The target is the prophage maintenance system killer protein from Enterococcus, and the sequence used here may be a single domain of it. The binder is a nanobody (VHH). Every structure and outcome below is computed, and none rests on a binding measurement.

Target sequence: MTIYLTAKDIIRTNAKVISRFSEGETIGVKEAHSLDMTIKQPSQAVFEKELYPTIYDKASILVINLVTKRPFHNGNKRTAFVAKITFLELNGYTTSFSQQEAIHFILDITVIDTPTT

Starting nanobody: DVQLVESGGGSVQAGGSLRLSCAASGKTYSISAMGWFRQAPGKEREGVAAGLELLDRTYYADSVKGRFTVSLDNAENTVYLQMNSLKPEDTALYYCAAKKTAQPGYLVPGKYDYWGQGTQVTVSS

Structure prediction before any mutation:
């Protein structure tokens, strides 16, 4: 049985990856409907078939939605990175970074966004 | 490279309360979960309560649900165990433990990477 992230989980993740020294950045949920869709889409099914059948399909659509639909004012890419790792770990999969190592890495970087990882 | 130090143990009469604390030091950024375990004489170490550092999720053994509450103070790198309605069966050496990953097994001793020395809890009739 897949363990899914809740809106609360993603909001806490976003809060953790935002630098406390970022000036002028608006914090929090920008678009609540977008966030709701983001958390629900990995589990969606049509005609009793899951649209995202593998754990990695589910993780991918979670990341894509966070990056493209941008439910938060800031930190959507950073949130996507940590959320992917968190989702995989909660479901028993091994990752290159643990969730806390990913957060630590993000908070040590002075660059606001990185294009990959 | 993480050190865990428990405190707050002691003796109490049945029905009483105690609050255990565990302070983490060292490479605490590597900790994804913290938990409490206990071992009574002649018994195997068992999971009591655990929580995730990032997510607001907690896990409890059936024997302590409704009586014990685990909480994490991320700013202080400290985990607490509030133990209410204590029973003689709760008498044990209580250990704090830390887990590097958020993978399942939050009440499984073998899934934890760092351990404290333990603090004794004794509940008399």
């Amino acid at each position: 049985m897949t363990i899914y992230l809740t809106a609360k989980d993603i909001i806490r993740t976003n809060a953790k990856v935002i630098s406390r020294f970022s000036e002028g950045e608006t914090i929090g949920v920008k678009e609540a409907h977008s966030l709701d869709m983001t958390i629900k889409q990995p589990s969606q099914a049509v005609f009793e078939k899951e649209l995202y059948p593998t754990i990695y399909d589910k993780a991918s659509i979670l990341v894509i939605n966070l990056v493209t639909k941008r439910p938060f004012h800031n930190g959507n890419k950073r949130t996507a990175f940590v959320a992917k790792i968190t989702f995989l770990e909660l479901n028993g999969y091994t990752t290159s970074f643990s969730q806390q190592e990913a957060i630590h890495f993000i908070l040590d970087i002075t660059v606001i966004d990185t294009p990959t990882t | 490279d993480v050190q865990l130090v428990e405190s707050g143990g002691g003796s109490v009469q049945a029905g009483g309360s105690l609050r255990l604390s565990c302070a983490a030091s060292g490479k605490t950024y590597s900790i994804s979960a913290m938990g409490w375990f206990r071992q009574a004489p002649g018994k195997e170490r068992e999971g009591v309560a655990a929580g995730l550092e990032l997510l607001d999720r907690t896990y409890y053994a059936d024997s302590v649900k409704g009586r014990f509450t685990v909480s994490l103070d991320n700013a202080e790198n400290t985990v607490y165990l509030q133990m209410n309605s204590l029973k003689p069966e709760d008498t044990a050496l209580y250990y704090c433990a830390a887990k590097k990953t958020a993978q399942p097994g939050y009440l499984v001793p073998g899934k934890y990477d760092y351990w404290g020395q333990g603090t004794q809890v004794t509940v008399s009739s």

Residues are numbered sequentially along each chain, without an antibody numbering scheme. The site is mostly helical. One target helix runs through K8, D9, R12, T13, K16 and R20, and others contribute V82, T86, E89, L90, Q99 and I103. Loops around Y4 and G92 complete the surface.

At the start, the binder's CDR2 lies against the first of these helices, CDR3 sits by target E89 and L90, and CDR1 touches target Q99 and H104. Each candidate is made from the best design so far, the parent, and compared with it.

## Candidate 1: K100R

K100R, in CDR3, is computed to be neutral. The lysine only grazes target S98, whereas the arginine hydrogen-bonds to S98 through its backbone and forms a salt bridge with target E101. The charge pairing looks sensible but brings no net gain, so the starting design remains the parent.

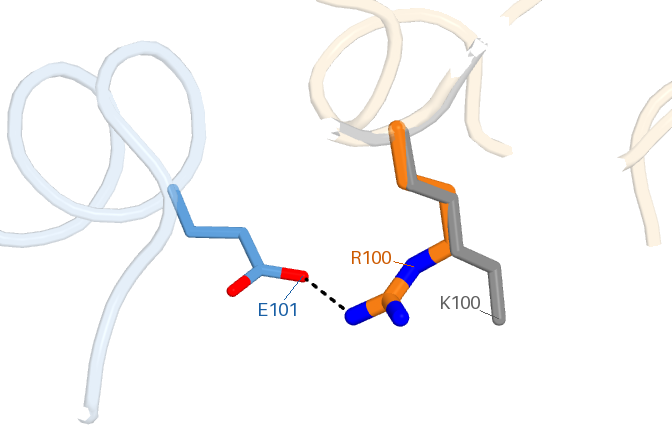
K100R near target E101, with the old side chain in gray, the new one in orange and target residues in blue. The close-ups each come from a single predicted structure, whose polar contacts are dashed; the text follows the consensus of the predictions, so the two can differ.

## Candidate 2: Q103R

Q103R, also in CDR3, is predicted to improve binding. The glutamine rests against target E89 and hydrogen-bonds to the backbone of target Y93. Arginine gives up that bond, but packs against both E89 and G92 of the target and forms a salt bridge with E89. A long, positive side chain plausibly suits this acidic spot better than a neutral amide. Q103R is carried forward.

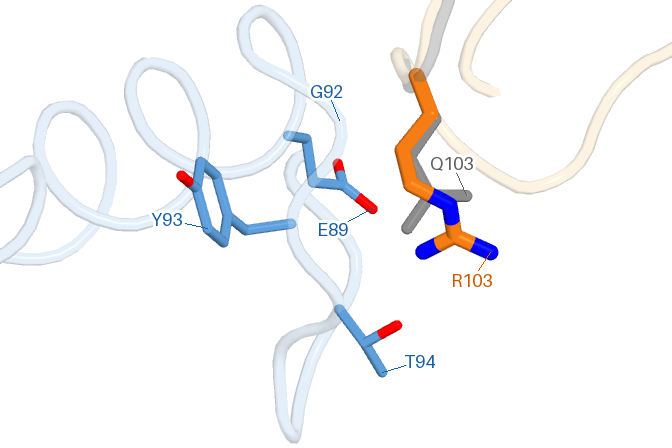
Q103R with target E89, G92, Y93 and T94.

## Candidate 3: L54Y

With L54Y in CDR2, the candidate outperforms the parent in silico. The leucine contacts target T13, K16, Q99 and I103, and its backbone bonds to target R12. Tyrosine keeps K16 and I103, reaches target V82, and bonds through its backbone to T13, including a backbone-to-backbone link.

Nearby, binder L52 takes over the bond to R12, binder S32 bonds to target Q99, and binder Y29 meets target Q100. The salt bridge from binder D56 to target K8 is lost, along with some packing on Q99. The ring appears to fill the space between helices better and to reseat the loop. L54Y joins the parent.

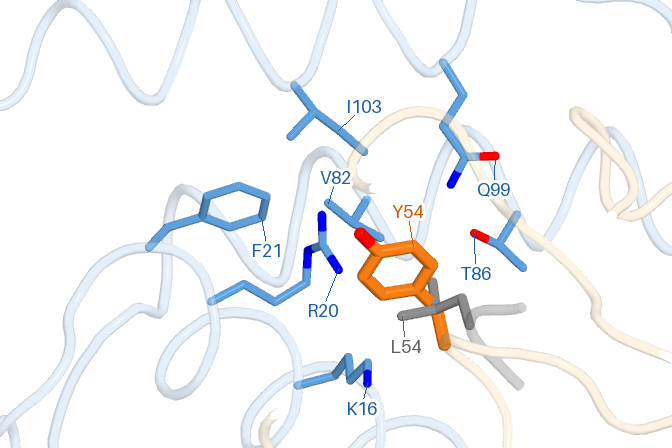
L54Y among target K16, R20, F21, V82, T86, Q99 and I103.

## Candidate 4: Y54M

Y54M is predicted to weaken binding sharply. Methionine loses target K16 and V82 and the backbone bonds to target T13, returning to a leucine-like arrangement against target R12, Q99 and I103. The neighboring contacts that arrived with tyrosine also vanish, and salt bridges regained by binder D56 and R103 do not compensate. A flexible hydrophobic chain seems a poor substitute for the ring, and Y54 stays.

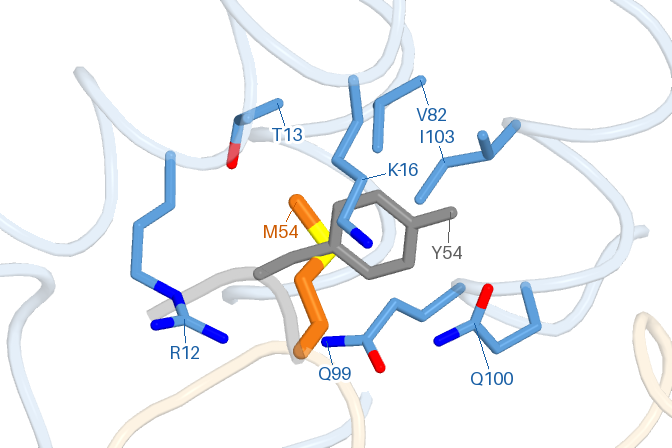
Y54M with target R12, T13, K16, V82, Q99, Q100 and I103.

## Candidate 5: T101I

The CDR3 mutation T101I is computed to be strongly unfavorable. Threonine lies against target E89, while isoleucine contacts target I85 instead. Binder Y106 gains target L90, but binder R103 stops packing on E89, and CDR1 loses contacts with target Q99 and Q100. The new hydrophobic pairing may come at the cost of how both loops sit. The parent keeps T101.

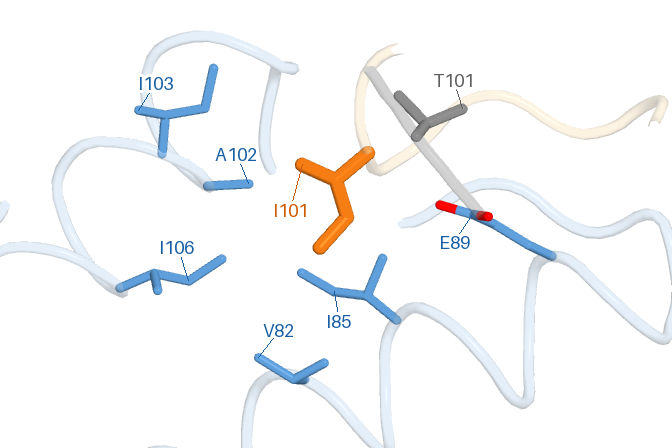
T101I near target V82, I85 and E89, with the old binder laid onto the new pose.

## Candidate 6: Y29R

Y29R, in CDR1, performs on a par with the parent in silico. Tyrosine touches target F21 and Q100. Arginine keeps F21 and trades Q100 for a hydrogen bond to the backbone of target R20. The exchange appears even, and the mutation is not retained.

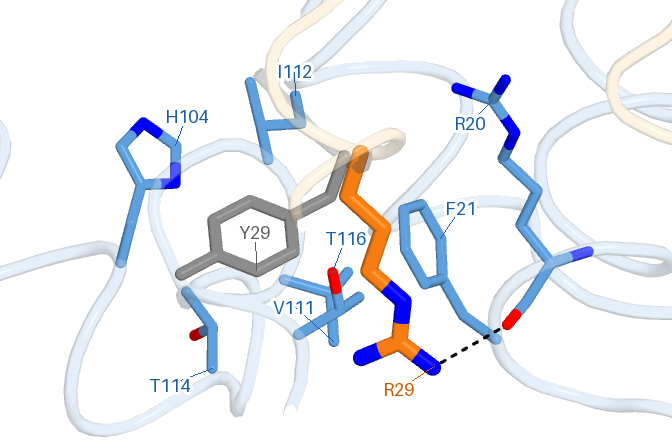
Y29R with target R20, F21, H104 and nearby residues.

## Candidate 7: S30I

Predicted binding is essentially unchanged by S30I in CDR1. The serine touches target Q100, and the isoleucine finds no lasting partner. The serine's contact therefore seems to contribute little. The parent is unchanged.

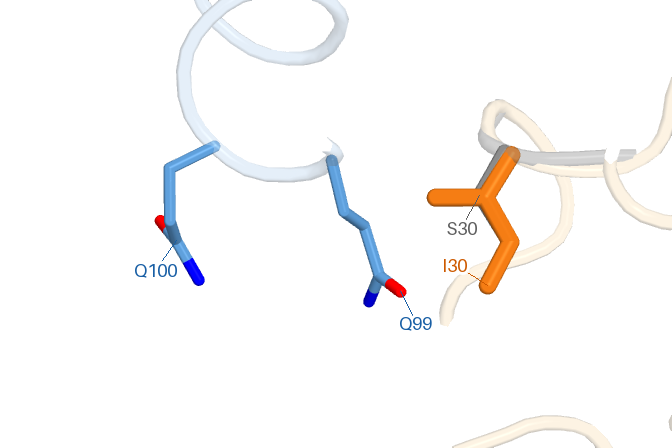
S30I beside target Q99 and Q100.

## Candidate 8: S30T

S30T is computed to make no appreciable difference. Threonine drops the contact with target Q100, as does binder Y29, while binder E53 comes to rest against target K16. Position 30 looks tolerant in this setting, and serine stays in the parent.

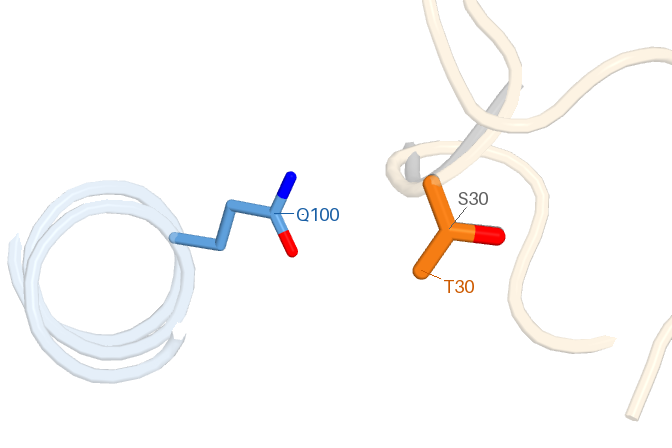
S30T beside target Q100.

## Candidate 9: Y29R, K100R and V108I

Combining Y29R in CDR1 with K100R and V108I in CDR3 leaves predicted binding about level. Binder R29 again keeps target F21 and swaps Q100 for the backbone of target R20. Binder position 100 goes from no stable contact to brushing target F97, without the salt bridge seen earlier, and neither residue at 108 engages the target. Binder S32 loses its bond to target Q99. None of these mutations is carried forward.

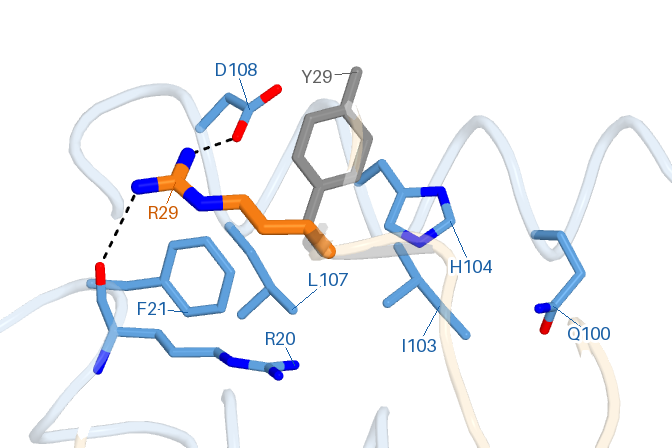
Y29R with target R20, F21, Q100, I103, H104, L107 and D108.

## Candidate 10: S30N, S32L and A102I

S30N and S32L in CDR1, together with A102I in CDR3, are predicted to impair binding severely. Binder N30 loses target Q100, and L32 gives up the hydrogen bond to target Q99 for a glancing touch on target E89. Binder I102 retains alanine's backbone bond to E89 and adds packing on target T86, E89 and L90, while binder Y54 gains target V17.

Larger side chains at 32 and 102 could crowd the region around E89, but no single mutation can be blamed. The set is dropped.

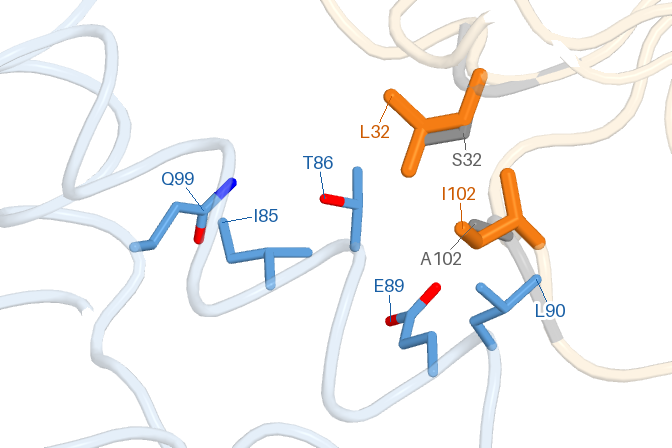
A102I and S32L with target I85, T86, E89, L90 and Q99.

## Candidate 11: Y29R, S30I and G105P

Y29R and S30I in CDR1, joined by G105P in CDR3, are predicted to strengthen binding. Binder R29 leaves target Q100, bonds to the backbone of target R20 and packs against R20 and F21. Binder I30 now rests on target Q99 in place of Q100. Target R20 also gains a bond from the backbone of binder I31 and packing from binder Y54, which reaches target V17 as well. The bond from binder S32 to Q99 is lost.

Neither glycine nor proline at 105 holds a target contact, though proline may stiffen CDR3. Y29R and S30I are each neutral alone and G105P is untested alone, so the credit belongs to the combination. All three enter the parent.

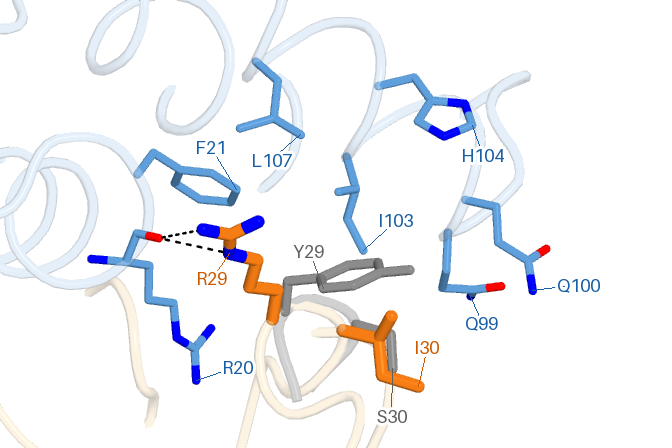
Y29R and S30I with target R20, F21, Q99, Q100, I103, H104 and L107.

## Candidate 12: L52K

L52K, in CDR2, underperforms in silico by a wide margin. Lysine preserves leucine's backbone bond to target R12 and adds contact with target L90, and binder R57 packs on target D9. However, binder E53 loses its salt bridge to R12, and binder R103 leaves target G92. Extra positive charge near R12 could be unwelcome, or the longer side chain could disturb the loop. L52 stays.

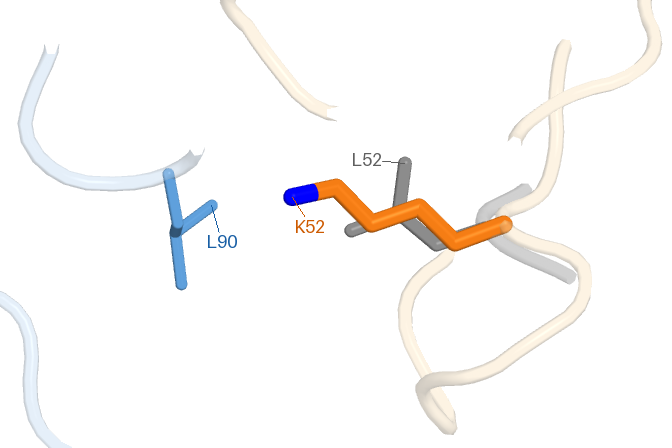
L52K beside target L90.

## Candidate 13: L52Y

L52Y is computed to be highly unfavorable. Tyrosine reaches target L90, and the backbone bond to target R12 passes from binder position 52 to L55. As with lysine, binder R57 gains packing on target D9, while the E53 salt bridge and the R103 contact with target G92 disappear.

Since a neutral ring causes the same losses, shape is a likelier explanation than charge. Leucine may support the loop arrangement that presents binder E53 to R12, and it is kept.

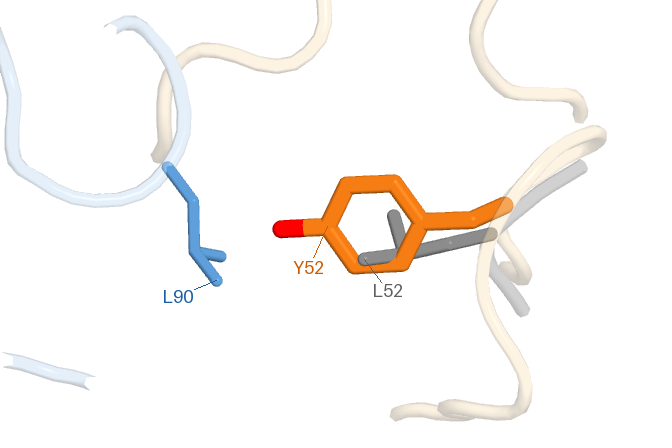
L52Y beside target L90.

## Candidate 14: Y54N

Y54N is predicted to weaken binding. In this parent, the tyrosine packs against target K16, V17, R20 and V82, hydrogen-bonds to R20, and holds target T13 through its backbone. Asparagine bonds to target R12, K16 and Q100 and contacts Q99 and I103.

The pose shifts, with binder T28 and R29 releasing target R20 and R29 moving to target Q100 and H104. The new polar contacts apparently cannot replace the ring as an anchor, so the parent stands.

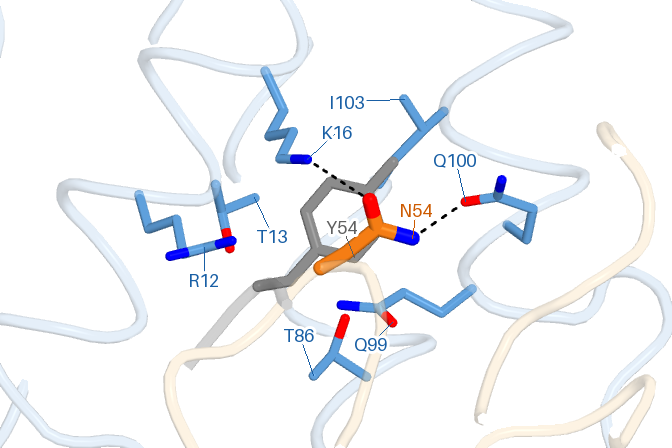
Y54N with target R12, T13, K16, T86, Q99, Q100 and I103.

## Candidate 15: P104V

In CDR3, P104V underperforms the parent in silico. Proline sits against target L90, whereas valine only skims target E89, L90 and G92. Farther away, binder E53 loses its salt bridge to target R12, and framework residue N74 loses its backbone bond to target S19. Proline probably supplies both a snug fit and a constrained backbone, and it is retained.

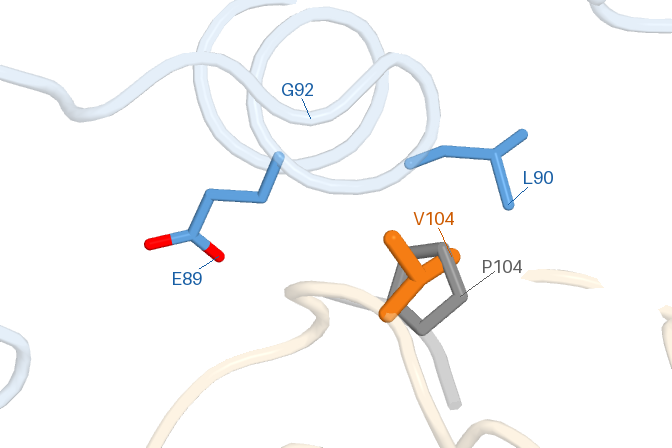
P104V with target E89, L90 and G92.

## Candidate 16: Y54F, A102S and R103K

Y54F in CDR2, with A102S and R103K in CDR3, is predicted to impair binding. Phenylalanine keeps target T13, K16 and V82 and adds T86, but loses V17 and R20. Binder S102 preserves the backbone bond to target E89. Binder K103 still packs on target E89 and G92, and now hydrogen-bonds to target T94, which arginine packs against.

Binder D56 gains contact with target R12, but backbone bonds from binder T28 and I31 to R20, and from L72 to R12, are lost. Removing the tyrosine hydroxyl may loosen the network around R20, although the other mutations could contribute. None is kept.

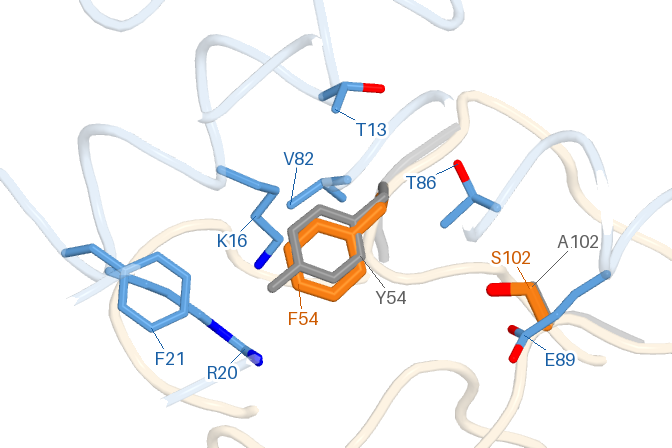
Y54F and A102S with target T13, K16, R20, F21, V82, T86 and E89.

## What this target wants

The best design overall is candidate 11, which carries Y29R, S30I, L54Y, Q103R and G105P. It far outperforms the starting nanobody in silico, and its interface is modelled with confidence.

Final nanobody: DVQLVESGGGSVQAGGSLRLSCAASGKTRIISAMGWFRQAPGKEREGVAAGLEYLDRTYYADSVKGRFTVSLDNAENTVYLQMNSLKPEDTALYYCAAKKTARPPYLVPGKYDYWGQGTQVTVSS

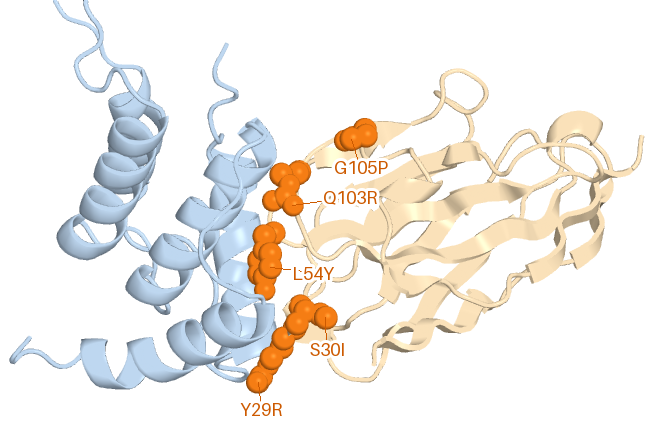
The final complex, with the target in pale blue, the binder in pale orange and side chains that differ from the start as orange spheres.

The predictions favor a binder anchored by CDR2 along the target helix bearing R12, K16 and R20. Tyrosine is preferred at binder position 54, offering a ring for target K16, V17 and V82 and hydrogen bonding to R20. Beside it, acidic E53 pairs with the helix's basic residues, hydrophobic L55 covers target L5, T86 and L90, and basic R57 pairs with target D9. These neighbors, like framework residues 72 to 77 along the same helix, are supported by modelled contacts and are not tested by mutation.

Around target E89 and L90, the predictions favor threonine at binder position 101, arginine at 103 and proline at 104, with alanine retained at 102. Binder R29, I30 and P105 are favored as a set, with CDR1 lying against target R20, F21 and Q99. Arginine offers no computed advantage over lysine at binder position 100.

The changes to avoid, by prediction, are leucine, methionine or asparagine at binder position 54, lysine or tyrosine at 52, isoleucine at 101 and valine at 104. Enlarging 32 and 102 together is also suspect. An added hydrophobic contact or salt bridge is not enough by itself, and the favored designs appear to be those that keep the loops seated together.